# Reading a minibinder interface on glycerol-3-phosphate dehydrogenase

The starting design was a helical minibinder of 105 residues, set against glycerol-3-phosphate dehydrogenase (GpsA) from Methanothermobacter thermautotrophicus. None of these binders was made or assayed; all structures and outcomes were computed.

Target sequence: MMVTVIGAGSFGTAIAQVLSWNAEMVRLMARRSEVVENINRTRENSAYHPGVKLRDNIEATLMDGSVLEESEYVFMAVPSGNLRSIVRSMNSSLEDKKIVSCIKGIEHPGLKTMSSVIREETGSRTVFSISGPNFADELIRGMTSGITVGASTRYAREIAGLLKSPRIILDHSENVEGVEFCGILKNVYAVAMGILDGQITGENHRHSLLTLCFREMNLILNEMGYGELHDRFCGFGDFLLTSTTDKSRNRTLGLMLGKKMRLSEDSTITIESLRSIRAIRELTEGLELPVLEMVYQTMQEPENVNLYIREFQERISRPEF

Starting binder: SEKEKIVEEFQKRMEEARKLLEEADETGDREQAEELIEEAWEIAREARDYAEELGDPKLERRAWWMEEEIAYTHFEIAKEFGDKRQARKSWAIFYRAYSQSYKLI

The binder lay with helices 3 and 4 across a target loop carrying Glu265 and Asp266 and the helix that follows it. Binder Tyr72, Phe75, Trp91 and Phe94 gathered around target Ile271, while binder Tyr95, Tyr98 and Tyr102 reached toward target Gln300. Binder Glu68 and Glu69 formed salt bridges with target Arg278 and Arg275, respectively.

Each mutant was built from the best binder so far, called the template, and compared with it.

## 1. Asp25 to Ser and Ala87 to Asn

Binder Asp25, in helix 1, grazed target Asn82, and binder Ala87, in helix 4, grazed target Glu265. When the two substitutions were modeled, the complex was destabilized.

The mutant could not be placed reliably on the target, so its contacts offered no explanation, and neither substitution could be blamed alone. The starting design remained the template.

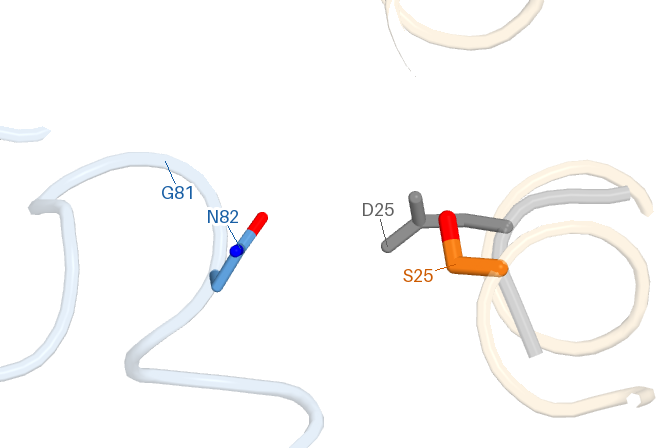
Binder Asp25 to Ser near target Gly81 and Asn82, with the old side chain gray, the new one orange and target residues blue. In every panel, a dashed line is a polar contact in that particular model; the text counts only contacts that most of the models share.

## 2. Asp25 to Ala and Ile105 to Glu

Binder Asp25 had only its light contact with target Asn82, and Ile105, the binder's last residue, brushed target Arg281 and Tyr296. With both replaced, predicted affinity improved over the template.

Ala25 just reached target Arg31. Glu105 formed a salt bridge with target Arg281 and lay against target Tyr296, hydrogen-bonding to it, although it also approached the negative charge of target Glu282. The new polar pairings plausibly helped, but neither substitution was tried alone. Both were carried forward.

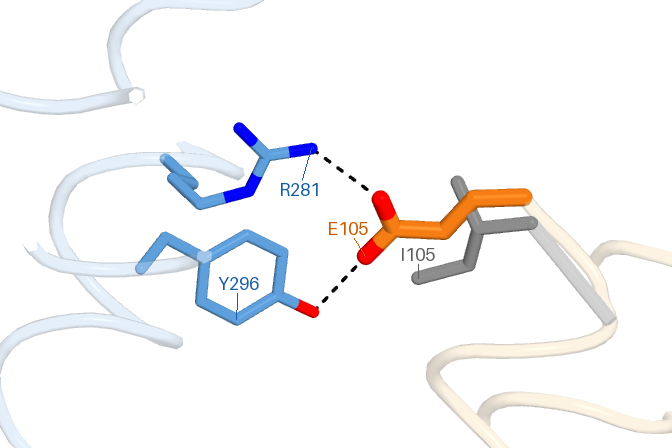
Binder Ile105 to Glu, with target Arg281 and Tyr296.

## 3. Ala92 to Val

Binder Ala92, in helix 4, had no lasting contact with the target. The valine mutant showed poorer predicted binding.

The binder sat differently, with Val92 against target Met224. Valine branches close to the backbone and suits helices less well than alanine, and its greasy surface may also have encouraged the other placement. The template kept alanine.

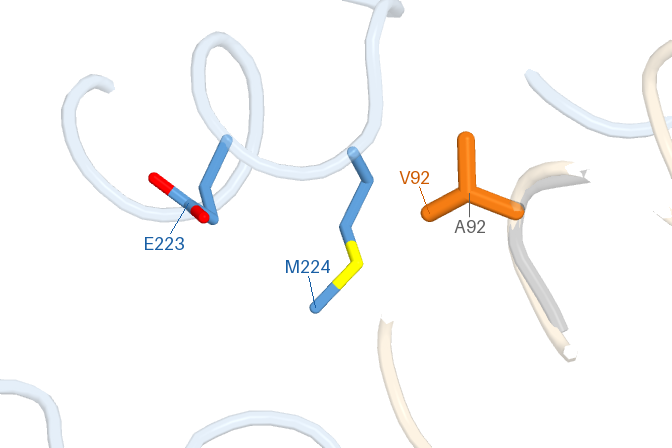
Binder Ala92 to Val, with target Glu223 and Met224 and the template overlaid on the mutant's pose.

## 4. Ala92 to Met

The same binder alanine, without a steady target partner, became methionine. Applied to the template, this substitution was predicted to disfavor binding strongly.

No dependable arrangement of the complex emerged. Methionine is comfortable in helices, so helix preference could hardly explain both this result and valine's; a hydrophobic side chain may simply have been a poor match here. The mutant was set aside.

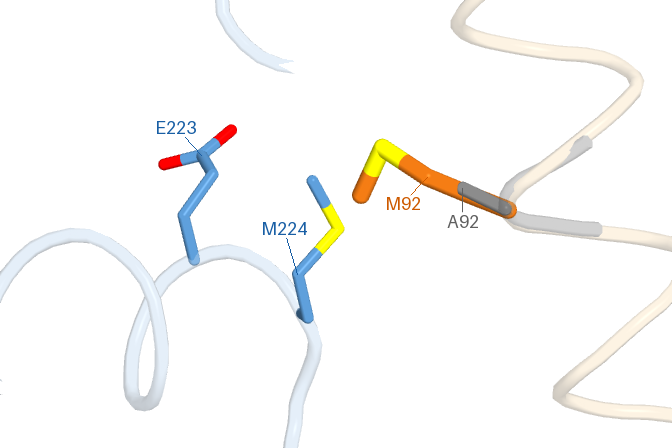
Binder Ala92 to Met, with target Glu223 and Met224 and the template overlaid on the mutant's pose.

## 5. Tyr102 to Met

Binder Tyr102, late in helix 4, rested on target Tyr296 and Gln300. Per the model, binding moved sharply downward after the change to methionine.

The binder's position became uncertain. A flexible chain probably could not replace the broad, rigid surface of the ring, and Tyr102 stayed.

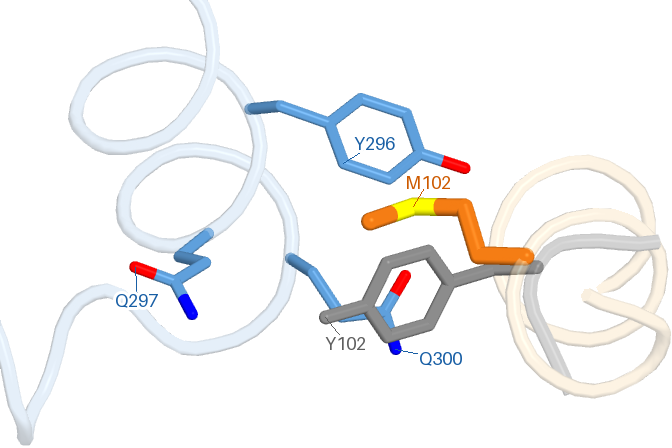
Binder Tyr102 to Met, with target Tyr296, Gln297 and Gln300.

## 6. Ala92 to Arg

Binder Ala92, still lacking a steady contact, was exchanged for arginine. This substitution raised the binder's predicted affinity.

Arg92 lay along target Glu265 and formed a salt bridge with it. Bulk alone was therefore unlikely to have been the trouble with valine and methionine. The position seemed to reward a long, positively charged side chain able to reach the acidic loop. Arg92 joined the template.

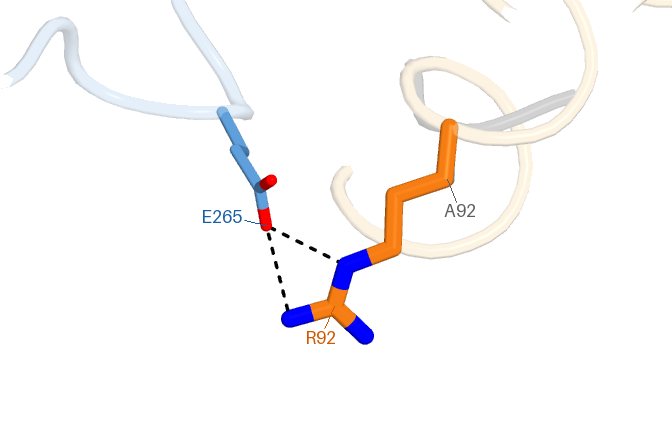
Binder Ala92 to Arg, with target Glu265.

## 7. Tyr98 to Glu

Binder Tyr98, in helix 4, nestled among target Leu274, Arg278, Tyr296 and Gln300 and hydrogen-bonded to the Leu274 backbone. When glutamate was modeled there, the complex was greatly destabilized.

The mutant had no trustworthy placement. Although target Arg278 offered an opposite charge, a carboxylate is costly to bury and cannot donate a hydrogen bond to a backbone carbonyl. Those drawbacks and the missing ring were the likely causes. The template was unchanged.

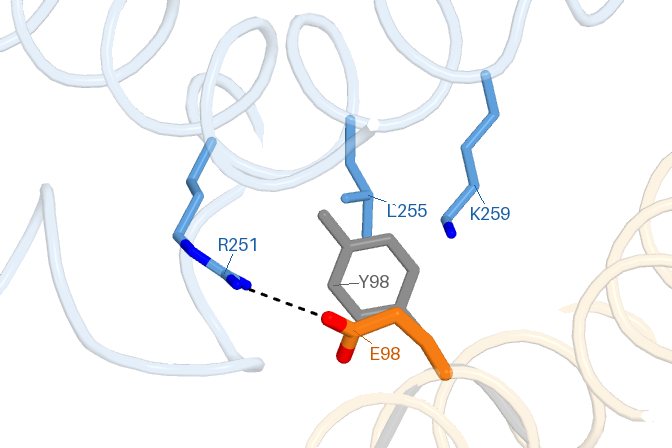
Binder Tyr98 to Glu, with target Arg251, Leu255 and Lys259 and the template overlaid on the mutant's pose.

## 8. Tyr98 to Trp

Tryptophan next replaced the same binder tyrosine, amid target Leu274, Arg278, Tyr296 and Gln300. Computed affinity improved over the template.

Trp98 kept those partners and the hydrogen bond to the Leu274 backbone, adding contact with target Met299 and a backbone hydrogen bond with target Arg278. The larger indole probably filled the site more fully while still supplying a hydrogen-bond donor. Trp98 was carried forward.

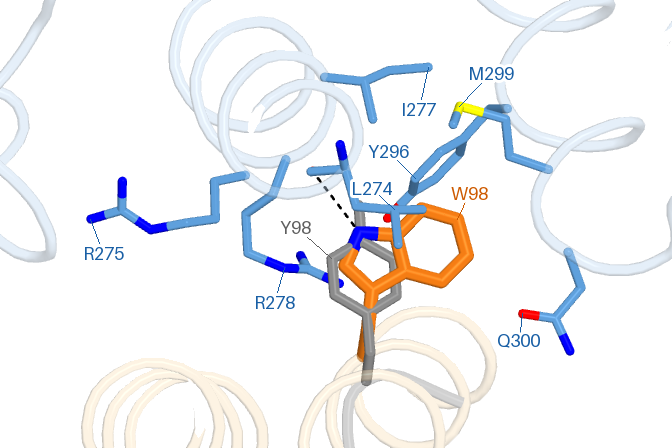
Binder Tyr98 to Trp, with target residues including Leu274, Arg278, Tyr296, Met299 and Gln300.

## 9. Ser101 to Gln

Binder Ser101, in helix 4, hydrogen-bonded to target Arg278. The glutamine mutant showed poorer binding in the prediction.

Gln101 preserved that bond and also leaned on the arginine, so the local contacts did not explain the decline. Among several shifts elsewhere, binder Glu22 lost its salt bridge to target Arg88 and binder Glu26 left target Ser85, which may have contributed. The template kept serine.

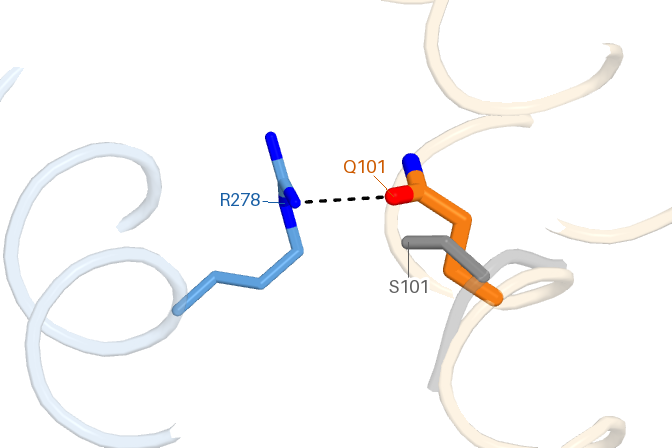
Binder Ser101 to Gln, with target Arg278.

## 10. Lys79 to Tyr

Binder Lys79, in helix 3, hydrogen-bonded to the backbone of target Asp266. Applied to the template, tyrosine was predicted to disfavor binding heavily.

Tyr79 touched target Thr268, but the backbone bond disappeared. Binder Trp65 and Glu69 also lost contact with target Glu282 and His108, respectively. The lysine may have anchored helix 3 to the acidic loop in a way the ring could not, and it was retained.

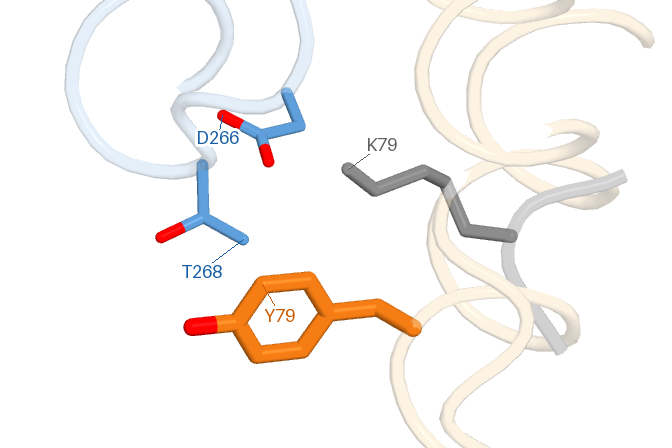
Binder Lys79 to Tyr, with target Asp266 and Thr268.

## 11. Ser101 to Tyr

Binder Ser101, with its hydrogen bond to target Arg278, now became tyrosine. Per the model, binding moved upward relative to the template.

Tyr101 lay against target Arg278 and hydrogen-bonded to target Glu282, while binder Trp65 gained contact with target Pro109 and Leu111. An aromatic face suits arginine, and the hydroxyl reached a partner that glutamine had not, which may explain the difference. Tyr101 entered the template.

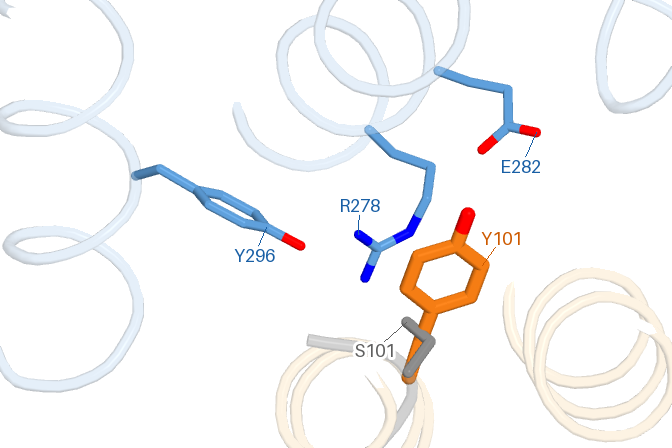
Binder Ser101 to Tyr, with target Arg278, Glu282 and Tyr296.

## 12. Glu68 to Trp and Glu69 to Leu

In helix 3, binder Glu68 paired with target Arg278, while binder Glu69 paired with target Arg275 and touched target His108. Together, the substitutions lowered predicted affinity by a wide margin.

The model gave no convincing docked position. Removing both acids presumably left the target's arginines short of countercharges, though the cost of each substitution could not be separated. Both glutamates stayed.

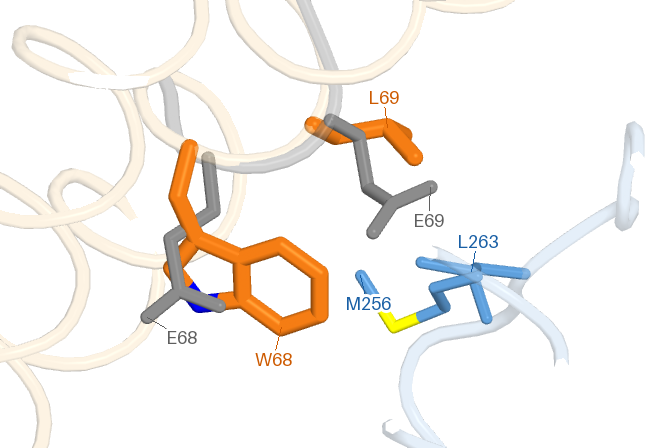
Binder Glu68 to Trp and Glu69 to Leu, with target Met256 and Leu263 and the template overlaid on the mutant's pose.

## 13. Glu26 to Tyr

Binder Glu26, in helix 1, rested against target Ser85. When tyrosine was modeled in its place, the stability of the complex was essentially unaffected.

Tyr26 met the same serine, and binder Glu22 no longer sat near the like charge of target Glu107. This peripheral contact seemed to accept either side chain. The template kept Glu26.

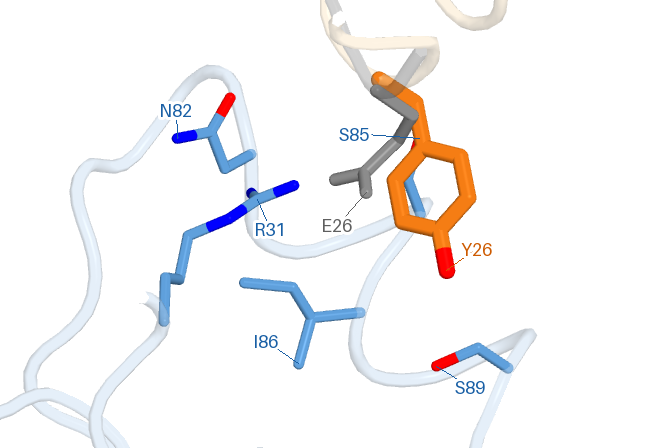
Binder Glu26 to Tyr, with target Arg31, Asn82, Ser85, Ile86 and Ser89.

## 14. Phe94 to Val

Binder Phe94, in helix 4, pressed against target Ile271, Leu274 and Arg275. The valine mutant showed much poorer predicted binding.

Where it would sit was unclear. Valine is hydrophobic too, but it was probably too short to cover this patch and may have weakened the helix. Phe94 was kept.

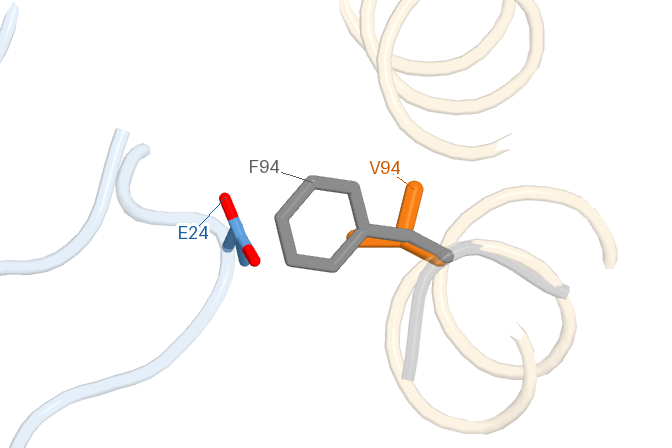
Binder Phe94 to Val, with target Glu24 and the template overlaid on the mutant's pose.

## The resulting design

The best design was mutant 11, with predicted binding far better than the start's and a confidently modeled interface. It carried Asp25 to Ala, Ala92 to Arg, Tyr98 to Trp, Ser101 to Tyr and Ile105 to Glu.

Final binder: SEKEKIVEEFQKRMEEARKLLEEAAETGDREQAEELIEEAWEIAREARDYAEELGDPKLERRAWWMEEEIAYTHFEIAKEFGDKRQARKSWRIFYRAWSQYYKLE

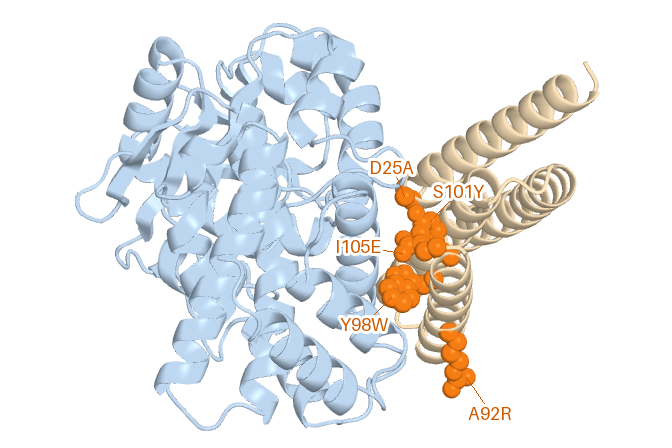
The whole final complex, with the target pale blue, the binder pale orange and side chains that differ from the start as orange spheres.

## What this target wants from a binder

The predictions favored large aromatics along binder helix 4: Phe94 over target Ile271 and Leu274, Trp98 between target Leu274 and Tyr296, Tyr101 against target Arg278, and Tyr102 on target Tyr296 and Gln300. Binder Trp65, Tyr72, Phe75, Trp91 and Tyr95 extended this surface but were never varied.

Around that core, the predictions favored complementary polar groups. Binder Glu68, Glu69 and Glu105 met target Arg278, Arg275 and Arg281, while binder Arg92 and Lys79 engaged target Glu265 and the Asp266 backbone. The evidence for the glutamates came only from paired substitutions.

On the binder, the models argued against replacing the rings at 94, 98 or 102 with nonaromatic side chains, trading both acids at 68 and 69 for hydrophobic residues, and placing tyrosine at 79, valine or methionine at 92, or glutamine at 101.